A nanobody against 4a-hydroxytetrahydrobiopterin dehydratase

The surface this nanobody covers on 4a-hydroxytetrahydrobiopterin dehydratase from Wallemia ichthyophaga combines one side of a helix, the loop leading into it, and a stretch of loop and strand near the N-terminus. All structures and binding effects described here are computed, not measured.

Target sequence: MAEIIPKLENYKQRDNSIERLYTFKGFRGAVKFINAVADECVKHNHHPTITNMYGHVRLNWLTHSTAQAVPGITSKDIELAWECNKAYQTAFGARPYNDRERELEGM

Starting nanobody: QVQLQESGGGLVQPGGSLRLSCAASGDILSSYSIGWYRQSPGKQRELVATILRGGVAFHVYSVKGRFTISRENAKNAWYLQMNSLKPEDTGVYYCHARPLPGRESWGQGTQVTVSS

Predicted complex (target, then binder):
């Protein structure tokens, strides 16, 4: 039986990674989001490259070692990206996020 | 803890289709992510597609639109429908399951060969 499968929003695939730019009205919202990302990383013992410039946070997910010793995209990367999207949406309410800056500044 | 077995591989011409199946010998709990990886000749194993524990699916760019991962919980199984196959899809395909916490499981692989 086929099920409706939700998709990972707003992530782009690079050669060996996936990444998304998250935007915020200001630095305080960005830092609050980074702390939420850290919480997810501890739960999964897996970490992204985090780049922050004022109200922008780029997460880049890549697995550097796997059971097959291949740097690349694994299910851990996809799962963490999904959880971080949920954390972002929760911080800005139930309305679907579309990267518009005006919605970020309540943080 | 779960044991995985792939089936459905084989030889197919470019443009053809194959459907891979993965059967699990233990309970695949809702806490497992499941997926397919492949290893092409001379290359390392790479992700093809996955369904996360929450039901979210992801397909790598090279197969998006051509391959579809699906899951059938009642049969303790998942599948990879491969359409519009290309020679670069040739490789050994492995099914994969990952709990949290716990040890991930791999199948032994099934050969897919796309050649005219």
């Amino acid at each position: 039986m086929a099920e409706i499968i939700p998709k990972l929003e707003n992530y782009k695939q690079r050669d060996n990674s996936i990444e998304r730019l998250y935007t915020f009205k200001g630095f305080r919202g960005a830092v609050k989001f980074i702390n939420a990302v850290a919480d997810e990383c501890v739960k999964h013992n897996h970490h992204p490259t985090i780049t922050n410039m004022y109200g922008h946070v780029r997460l880049n997910w890549l697995t550097h070692s796997t059971a097959q010793a291949v740097p690349g995209i694994t299910s851990k990367d996809i799962e963490l990206a999904w959880e971080c999207n949920k954390a972002y949406q929760t911080a800005f309410g139930a309305r679907p996020y579309n990267d518009r800056e005006r919605e970020l500044e309540g943080m | 803890q779960v044991q995985l077995q792939e089936s459905g591989g084989g030889l197919v011409q470019p443009g053809g289709s194959l459907r891979l199946s993965c059967a699990a010998s233990g309970d695949i709990l809702s806490s497992y992510s499941i997926g397919w990886y492949r290893q092409s000749p001379g290359k390392q194993r790479e992700l093809v597609a996955t369904i996360l524990r929450g039901g979210v699916a992801f397909h790598v760019y090279s197969v998006k639109g051509r391959f579809t991962i699906s899951r059938e919980n009642a049969k303790n199984a998942w599948y990879l429908q491969m359409n519009s196959l290309k020679p670069e899809d040739t490789g050994v395909y492995y099914c994969h399951a990952r709990p949290l916490p716990g040890r991930e499981s791999w199948g032994q692989g099934t050969q897919v060969t796309v050649s005219s």

Residues are numbered sequentially along each chain, not by an antibody scheme. Every edit is in the binder, and each variant is made from and compared with the parent, the best design so far.

1. Q: Does F to V at position 58 compromise predicted binding? A: No, it stays about the same. In CDR2, F58 lies against the target's L8, I18 and I78, while the smaller valine reaches only I78. The binder's A57 also loses its backbone hydrogen bond to the target's P6. New framework contacts with the target's T74 and I78 may compensate. The parent stays.

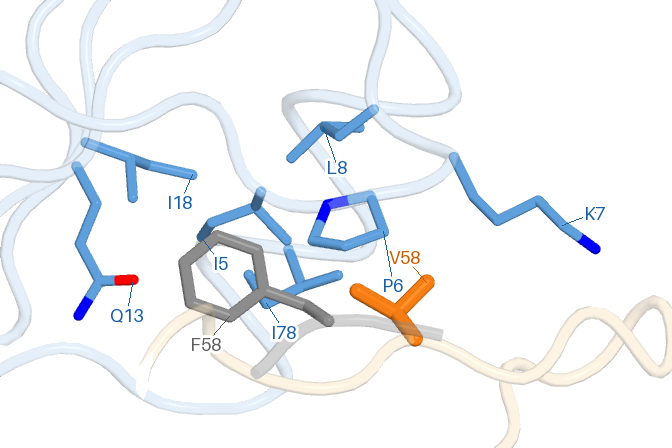
F to V at position 58 near the target's L8, I18 and I78, with the old side chain gray, the new one orange and target residues blue. In every panel, a dashed line is a polar contact in that particular model; a bond that most other predictions lack is treated as absent in the text.

2. Q: Does S to F at position 33 make the binder bind better? A: No, it is predicted to bind worse. This CDR1 serine only grazes the target's S75, whereas phenylalanine rests against the target's E79, probably a poor partner for a nonpolar ring. The binder's K64 also comes near the target's K7, bringing like charges together. The edit is dropped.

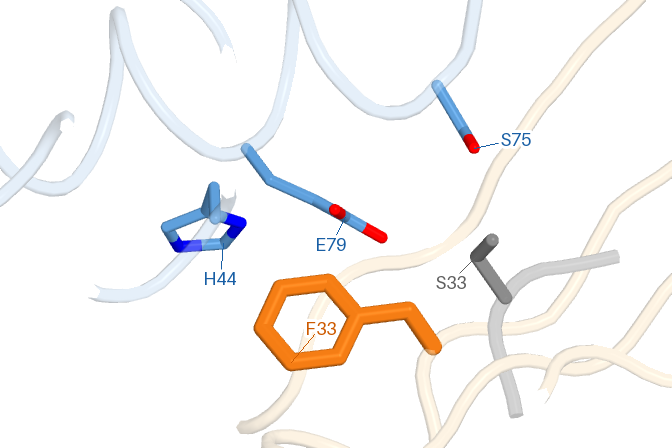
S to F at position 33, with the target's H44, S75 and E79.

3. Q: The variant with A to E at position 57 is a better binder than the parent: agree or disagree? A: Disagree; it is modelled as about equal. Both side chains touch the target's I5 from CDR2. The glutamate finds no charged partner, and the backbone hydrogen bond to the target's P6 disappears, apparently at little cost. The parent is unchanged.

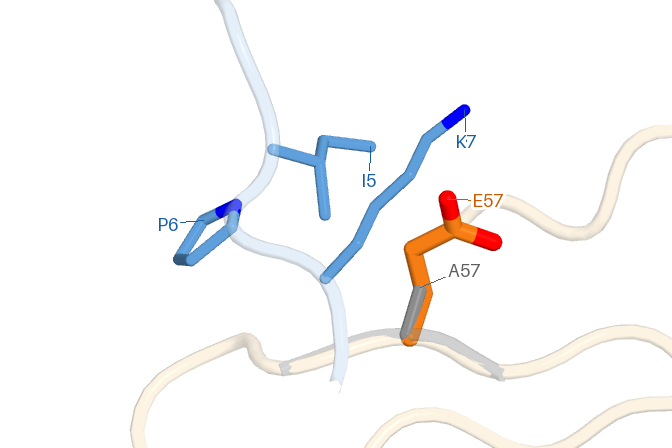
A to E at position 57, with the target's I5, P6 and K7.

4. Q: Is the effect of V to P at position 56 on predicted affinity positive, negative or null? A: Positive. Valine touches the target's P6, K7 and W82, and proline keeps only W82, while the binder's R98 gains a hydrogen bond to the backbone of the target's S75. Proline restricts the backbone, so it may hold CDR2 in a shape that suits this surface. This variant becomes the parent.

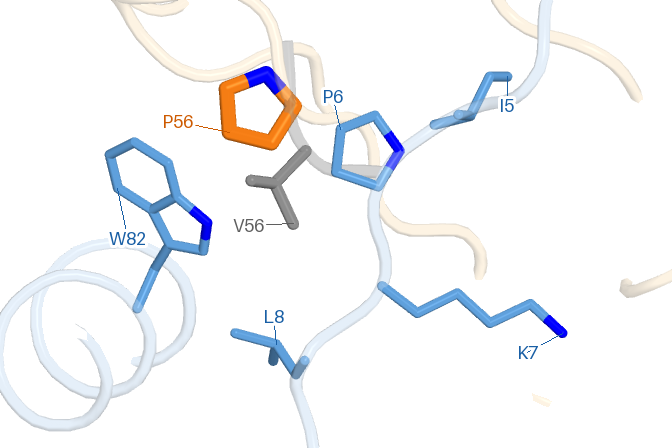
V to P at position 56, with the target's P6, K7 and W82.

5. Q: Does F to L at position 58 compromise binding? A: Yes, predicted binding falls sharply. Leucine meets the target's L8 and I78 just as phenylalanine does, but the binder's T50 and R98 each lose a contact with the target's S75. Since valine was tolerated in the earlier parent, size alone is no explanation; side-chain shape or the newly added proline may matter. F58 stays.

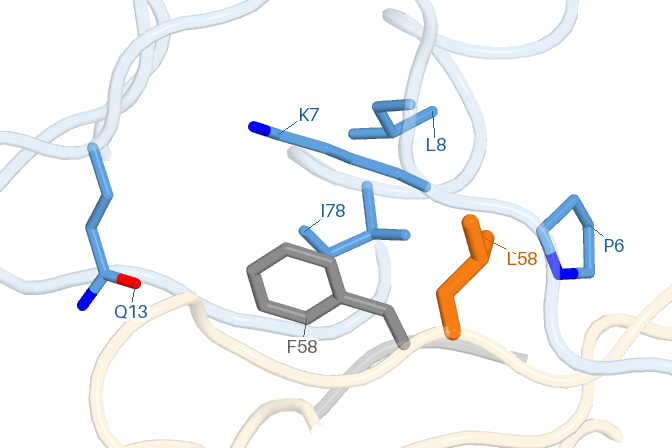
F to L at position 58, with the target's L8 and I78.

6. Q: Does H to S at position 96 improve binding? A: Yes, modelled binding goes up. The CDR3 histidine only brushes the target's S75, and serine makes no lasting contact. Elsewhere, the binder's S33 gains a hydrogen bond to the target's E79, its Q44 bonds to the backbone of the target's P71, and its L47 reaches the target's I78. Removing bulk may let these neighbors settle. The edit is carried forward.

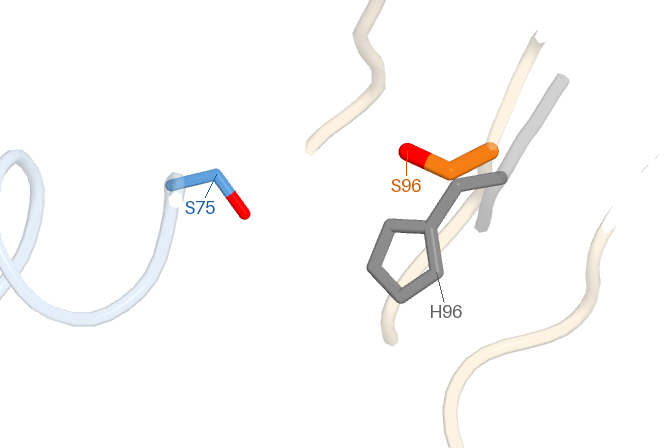
H to S at position 96, with the target's S75.

7. Q: The variant with F to V at position 58 and R to N at position 98 beats the parent: agree or disagree? A: Disagree; it is predicted to bind far worse. Valine gives up the target's L8 and W82, keeps I78 and picks up I5. In CDR3, R98 hydrogen-bonds to the target's S75 and forms a salt bridge with E79, while the short, neutral asparagine touches only the target's K76. The lost polar contacts are a plausible cause, but the edits cannot be separated here. Neither is kept.

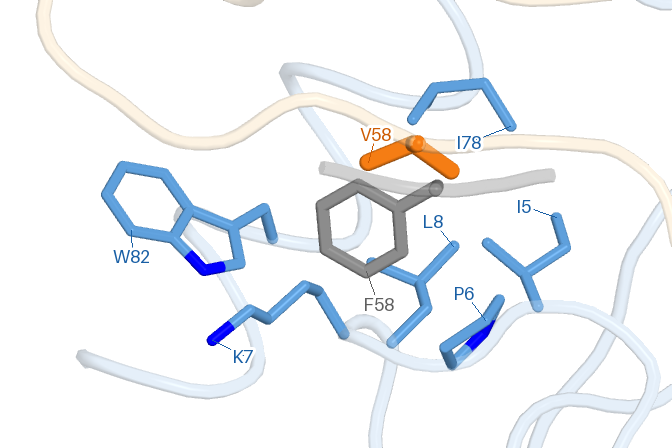
F to V at position 58, with the target's I5, L8, I78 and W82.

8. Q: Is the combined effect of G to S at position 54 and R to S at position 98 positive, negative or null? A: Negative for predicted affinity. In CDR2, S54 skims the target's W82 and E83, where glycine had no regular partner. S98 loses arginine's bonds to the target's S75 and E79, and the binder sits differently. A new hydrogen bond from its R53 to the target's H44 seems too little to compensate. Both edits are dropped.

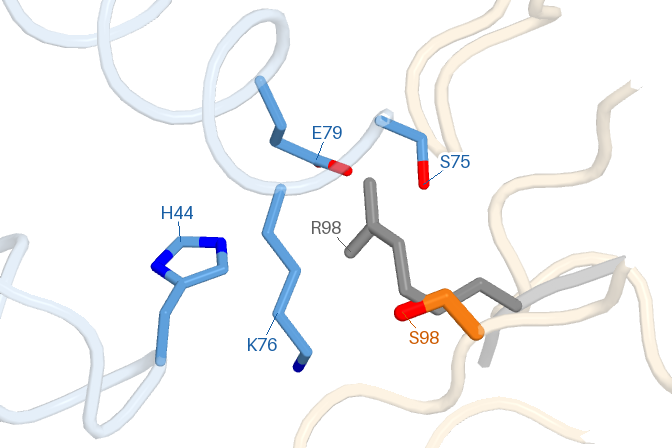
R to S at position 98, with the target's S75, K76 and E79.

9. Q: Does I to G at position 34 compromise binding? A: No, predicted binding is essentially intact. This CDR1 isoleucine has no consistent target contact, and glycine only just reaches the target's S75. The binder's T50 gains a hydrogen bond to that serine, while its L47 and L52 let go of the target's I78. Gains and losses appear to cancel, and the parent stays.

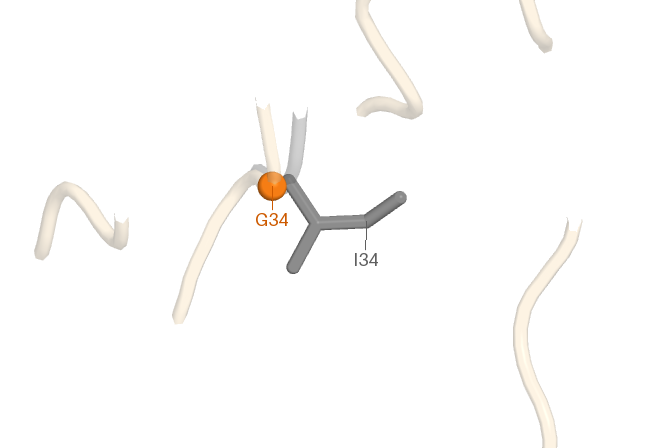
I to G at position 34, with no target residue close enough to be drawn.

10. Q: Does R to L at position 98 make the binder bind better? A: No, it binds worse in the model. Leucine still leans on the target's K76, but its hydrocarbon side chain can neither hydrogen-bond to S75 nor pair with E79, and the binder moves on the target. This single edit suggests that arginine's charged tip matters beyond its bulk. R98 is retained.

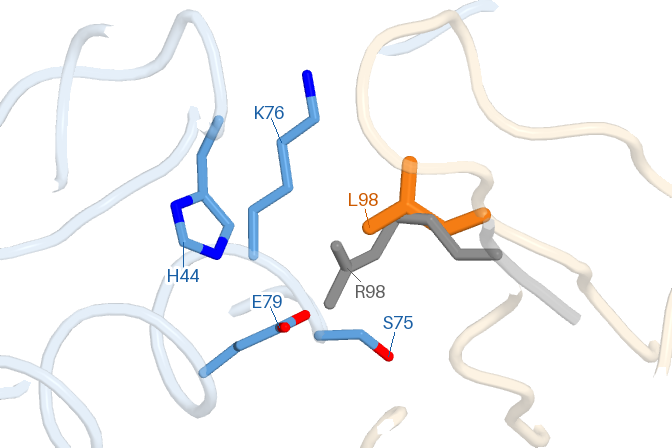
R to L at position 98, with the target's S75, K76 and E79.

11. Q: The variant with Y to R at position 32 is a better binder than the parent: agree or disagree? A: Agree, it is predicted to bind better. The CDR1 tyrosine has no stable target contact, whereas arginine lies along the target's E79 and forms a salt bridge with it. The binder repositions: its R53 loses its own bridge to that glutamate, and its S33 gains a hydrogen bond to the target's S75. Drawing CDR1 into the interface probably explains the gain. This is the new parent.

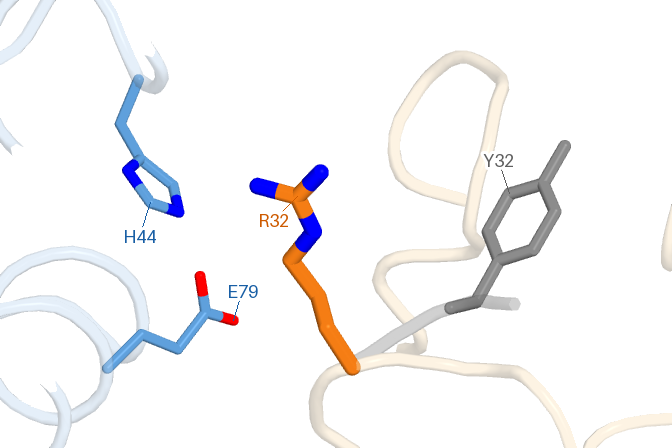
Y to R at position 32, with the target's H44 and E79.

12. Q: Is the effect of G to V at position 55 with F to L at position 58 positive, negative or null? A: Strongly negative, by prediction. In CDR2, V55 presses on the target's W82, which glycine only grazes. L58 trades the target's I18 and I78 for K7, and in the altered orientation the binder's S33 loses the target's E79. The leucine is suspect, having fared badly alone, but valine may also strain a loop that has glycine here. Neither edit is kept.

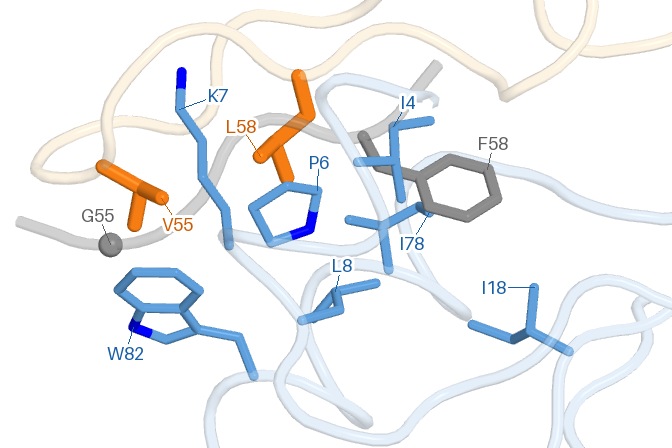
G to V at position 55 and F to L at position 58, with the target's K7, I18, I78 and W82.

13. Q: Does R to H at position 98 compromise binding? A: Yes, the computed loss is large. Histidine, shorter and mostly neutral, keeps contact with the target's K76 but loses the salt bridge to E79. The binder shifts, and its R32 loses that glutamate too. Arginine's reach and charge seem to outweigh any repulsion from the target's nearby K76. The parent stays.

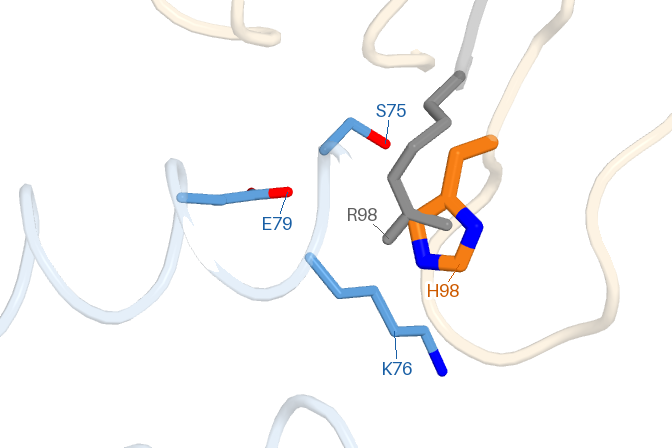
R to H at position 98, with the target's S75, K76 and E79.

14. Q: Do P to R at position 56 and R to T at position 98 improve binding? A: No, the variant is expected to bind far worse. R56 keeps the target's W82 but loses proline's contacts with K7 and L8. T98 hydrogen-bonds to the target's S75 but cannot form a salt bridge with E79. As the binder moves, its R32 and S33 also lose bonds to that glutamate, though its R53 regains one. Either edit could be responsible, and both are dropped.

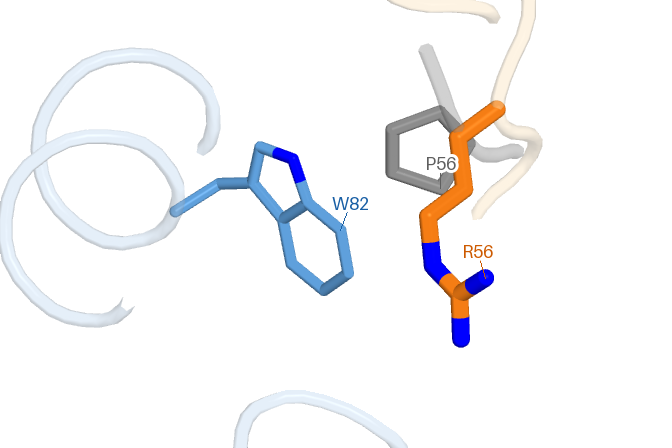
P to R at position 56, with the old binder laid onto the new pose and the target's W82 drawn.

15. Q: The variant with L to V at position 52 and G to W at position 54 beats the parent: agree or disagree? A: Agree, modelled binding is better. In CDR2, valine meets the target's I78, E79 and W82 as leucine does, and tryptophan, like glycine, only brushes W82. The binder's framework R71 gains a salt bridge to the target's E3, while its R32 loses the bridge to E79. These contacts do not clearly explain the gain or credit either edit. Both are carried forward.

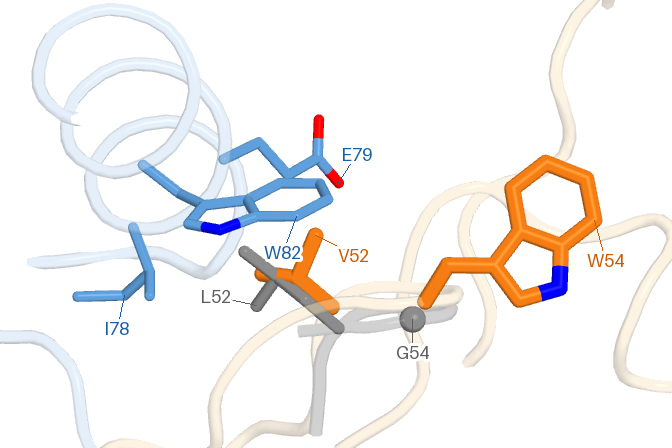
L to V at position 52 and G to W at position 54, with the target's I78, E79 and W82.

16. Q: Is the effect of P to V at position 56 positive, negative or null? A: Negative, with a large drop in predicted affinity. Valine keeps proline's contacts with the target's K7, L8 and W82 and even adds P6, so lost contacts cannot explain it. The result supports the idea that proline contributes by shaping the loop. P56 stays.

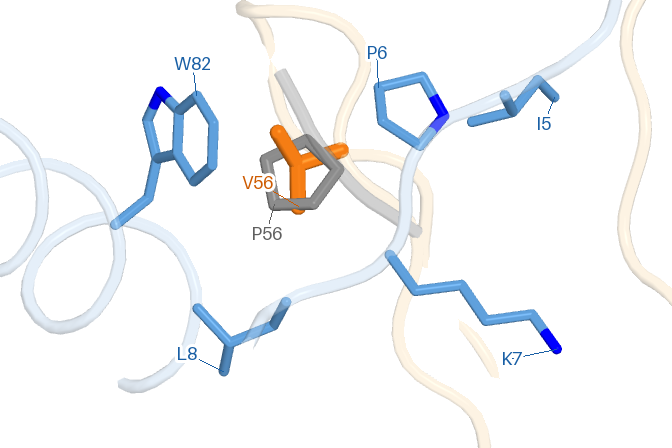
P to V at position 56, with the target's P6, K7, L8 and W82.

17. Q: Do V to L at position 52 and A to T at position 57 compromise binding? A: Yes, predicted binding is weaker. Leucine touches the same target residues as valine. Threonine keeps the backbone hydrogen bonds to the target's P6 and L8 and adds contact with I5. However, the binder's S33 loses its bond to the target's S75, and its Q44 leaves the target's V70. Extra bulk may unsettle the fit, though neither edit is isolated. The parent is unchanged.

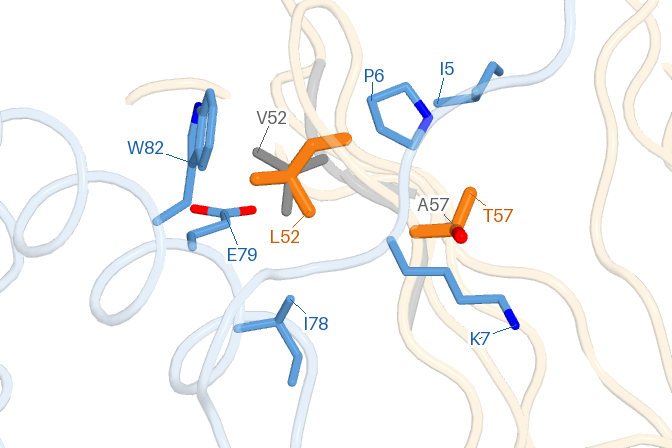
V to L at position 52 and A to T at position 57, with the target's I5, P6, I78, E79 and W82.

18. Q: Does P to Y at position 56 make the binder bind better? A: No, it is predicted to bind far worse. Tyrosine covers the target's K7, L8 and W82 and also reaches I78, but the binder's A57 loses its backbone hydrogen bond to the target's P6. Again, added contact does not seem to replace proline's restraint on the backbone. The edit is dropped.

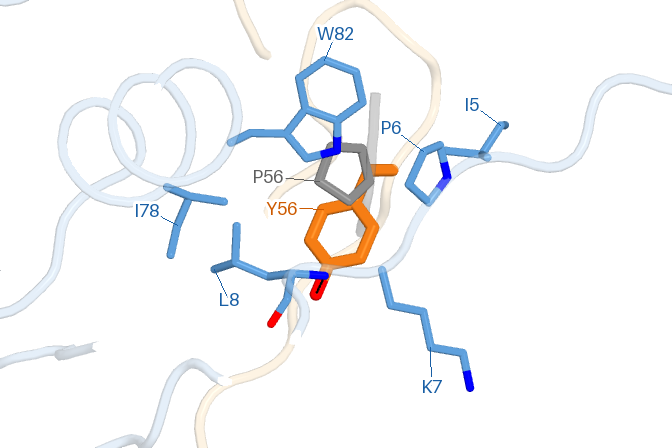
P to Y at position 56, with the target's K7, L8, I78 and W82.

The best design overall is variant 15, which has a confidently modelled interface and is predicted to bind far better than the start. It carries Y to R at position 32, L to V at 52, G to W at 54, V to P at 56 and H to S at 96.

Final nanobody: QVQLQESGGGLVQPGGSLRLSCAASGDILSSRSIGWYRQSPGKQRELVATIVRWGPAFHVYSVKGRFTISRENAKNAWYLQMNSLKPEDTGVYYCSARPLPGRESWGQGTQVTVSS

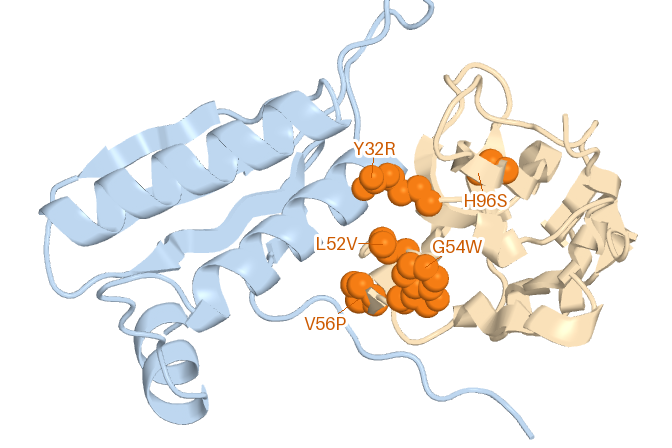
The final complex, with the target pale blue, the binder pale orange and side chains that differ from the start as orange spheres.

Around the target's S75 and E79, the predictions favor positive charge and hydrogen bonding. The binder's R98 supplies the salt bridge to E79, its S33 bonds to both residues, and its R32 lies along E79 and bonds to the target's H44. A small serine at binder position 96 does better than histidine.

Over the target's L8, I18, I78 and W82, they favor a nonpolar CDR2 with proline at 56 and phenylalanine at 58. The backbone of the binder's A57 pairs with the target's P6 and L8, and V52 with W54 is favored as a pair. Framework residues complete the interface: Y37, Q44 and L47 lie along the target's loop and the start of the helix, Y61 meets the target's Q13, and R71 pairs with its E3.

The predictions argue against replacing the binder's R98 or P56, placing phenylalanine at 33 or leucine at 58, and assuming that a side chain touching more of the target will bind better.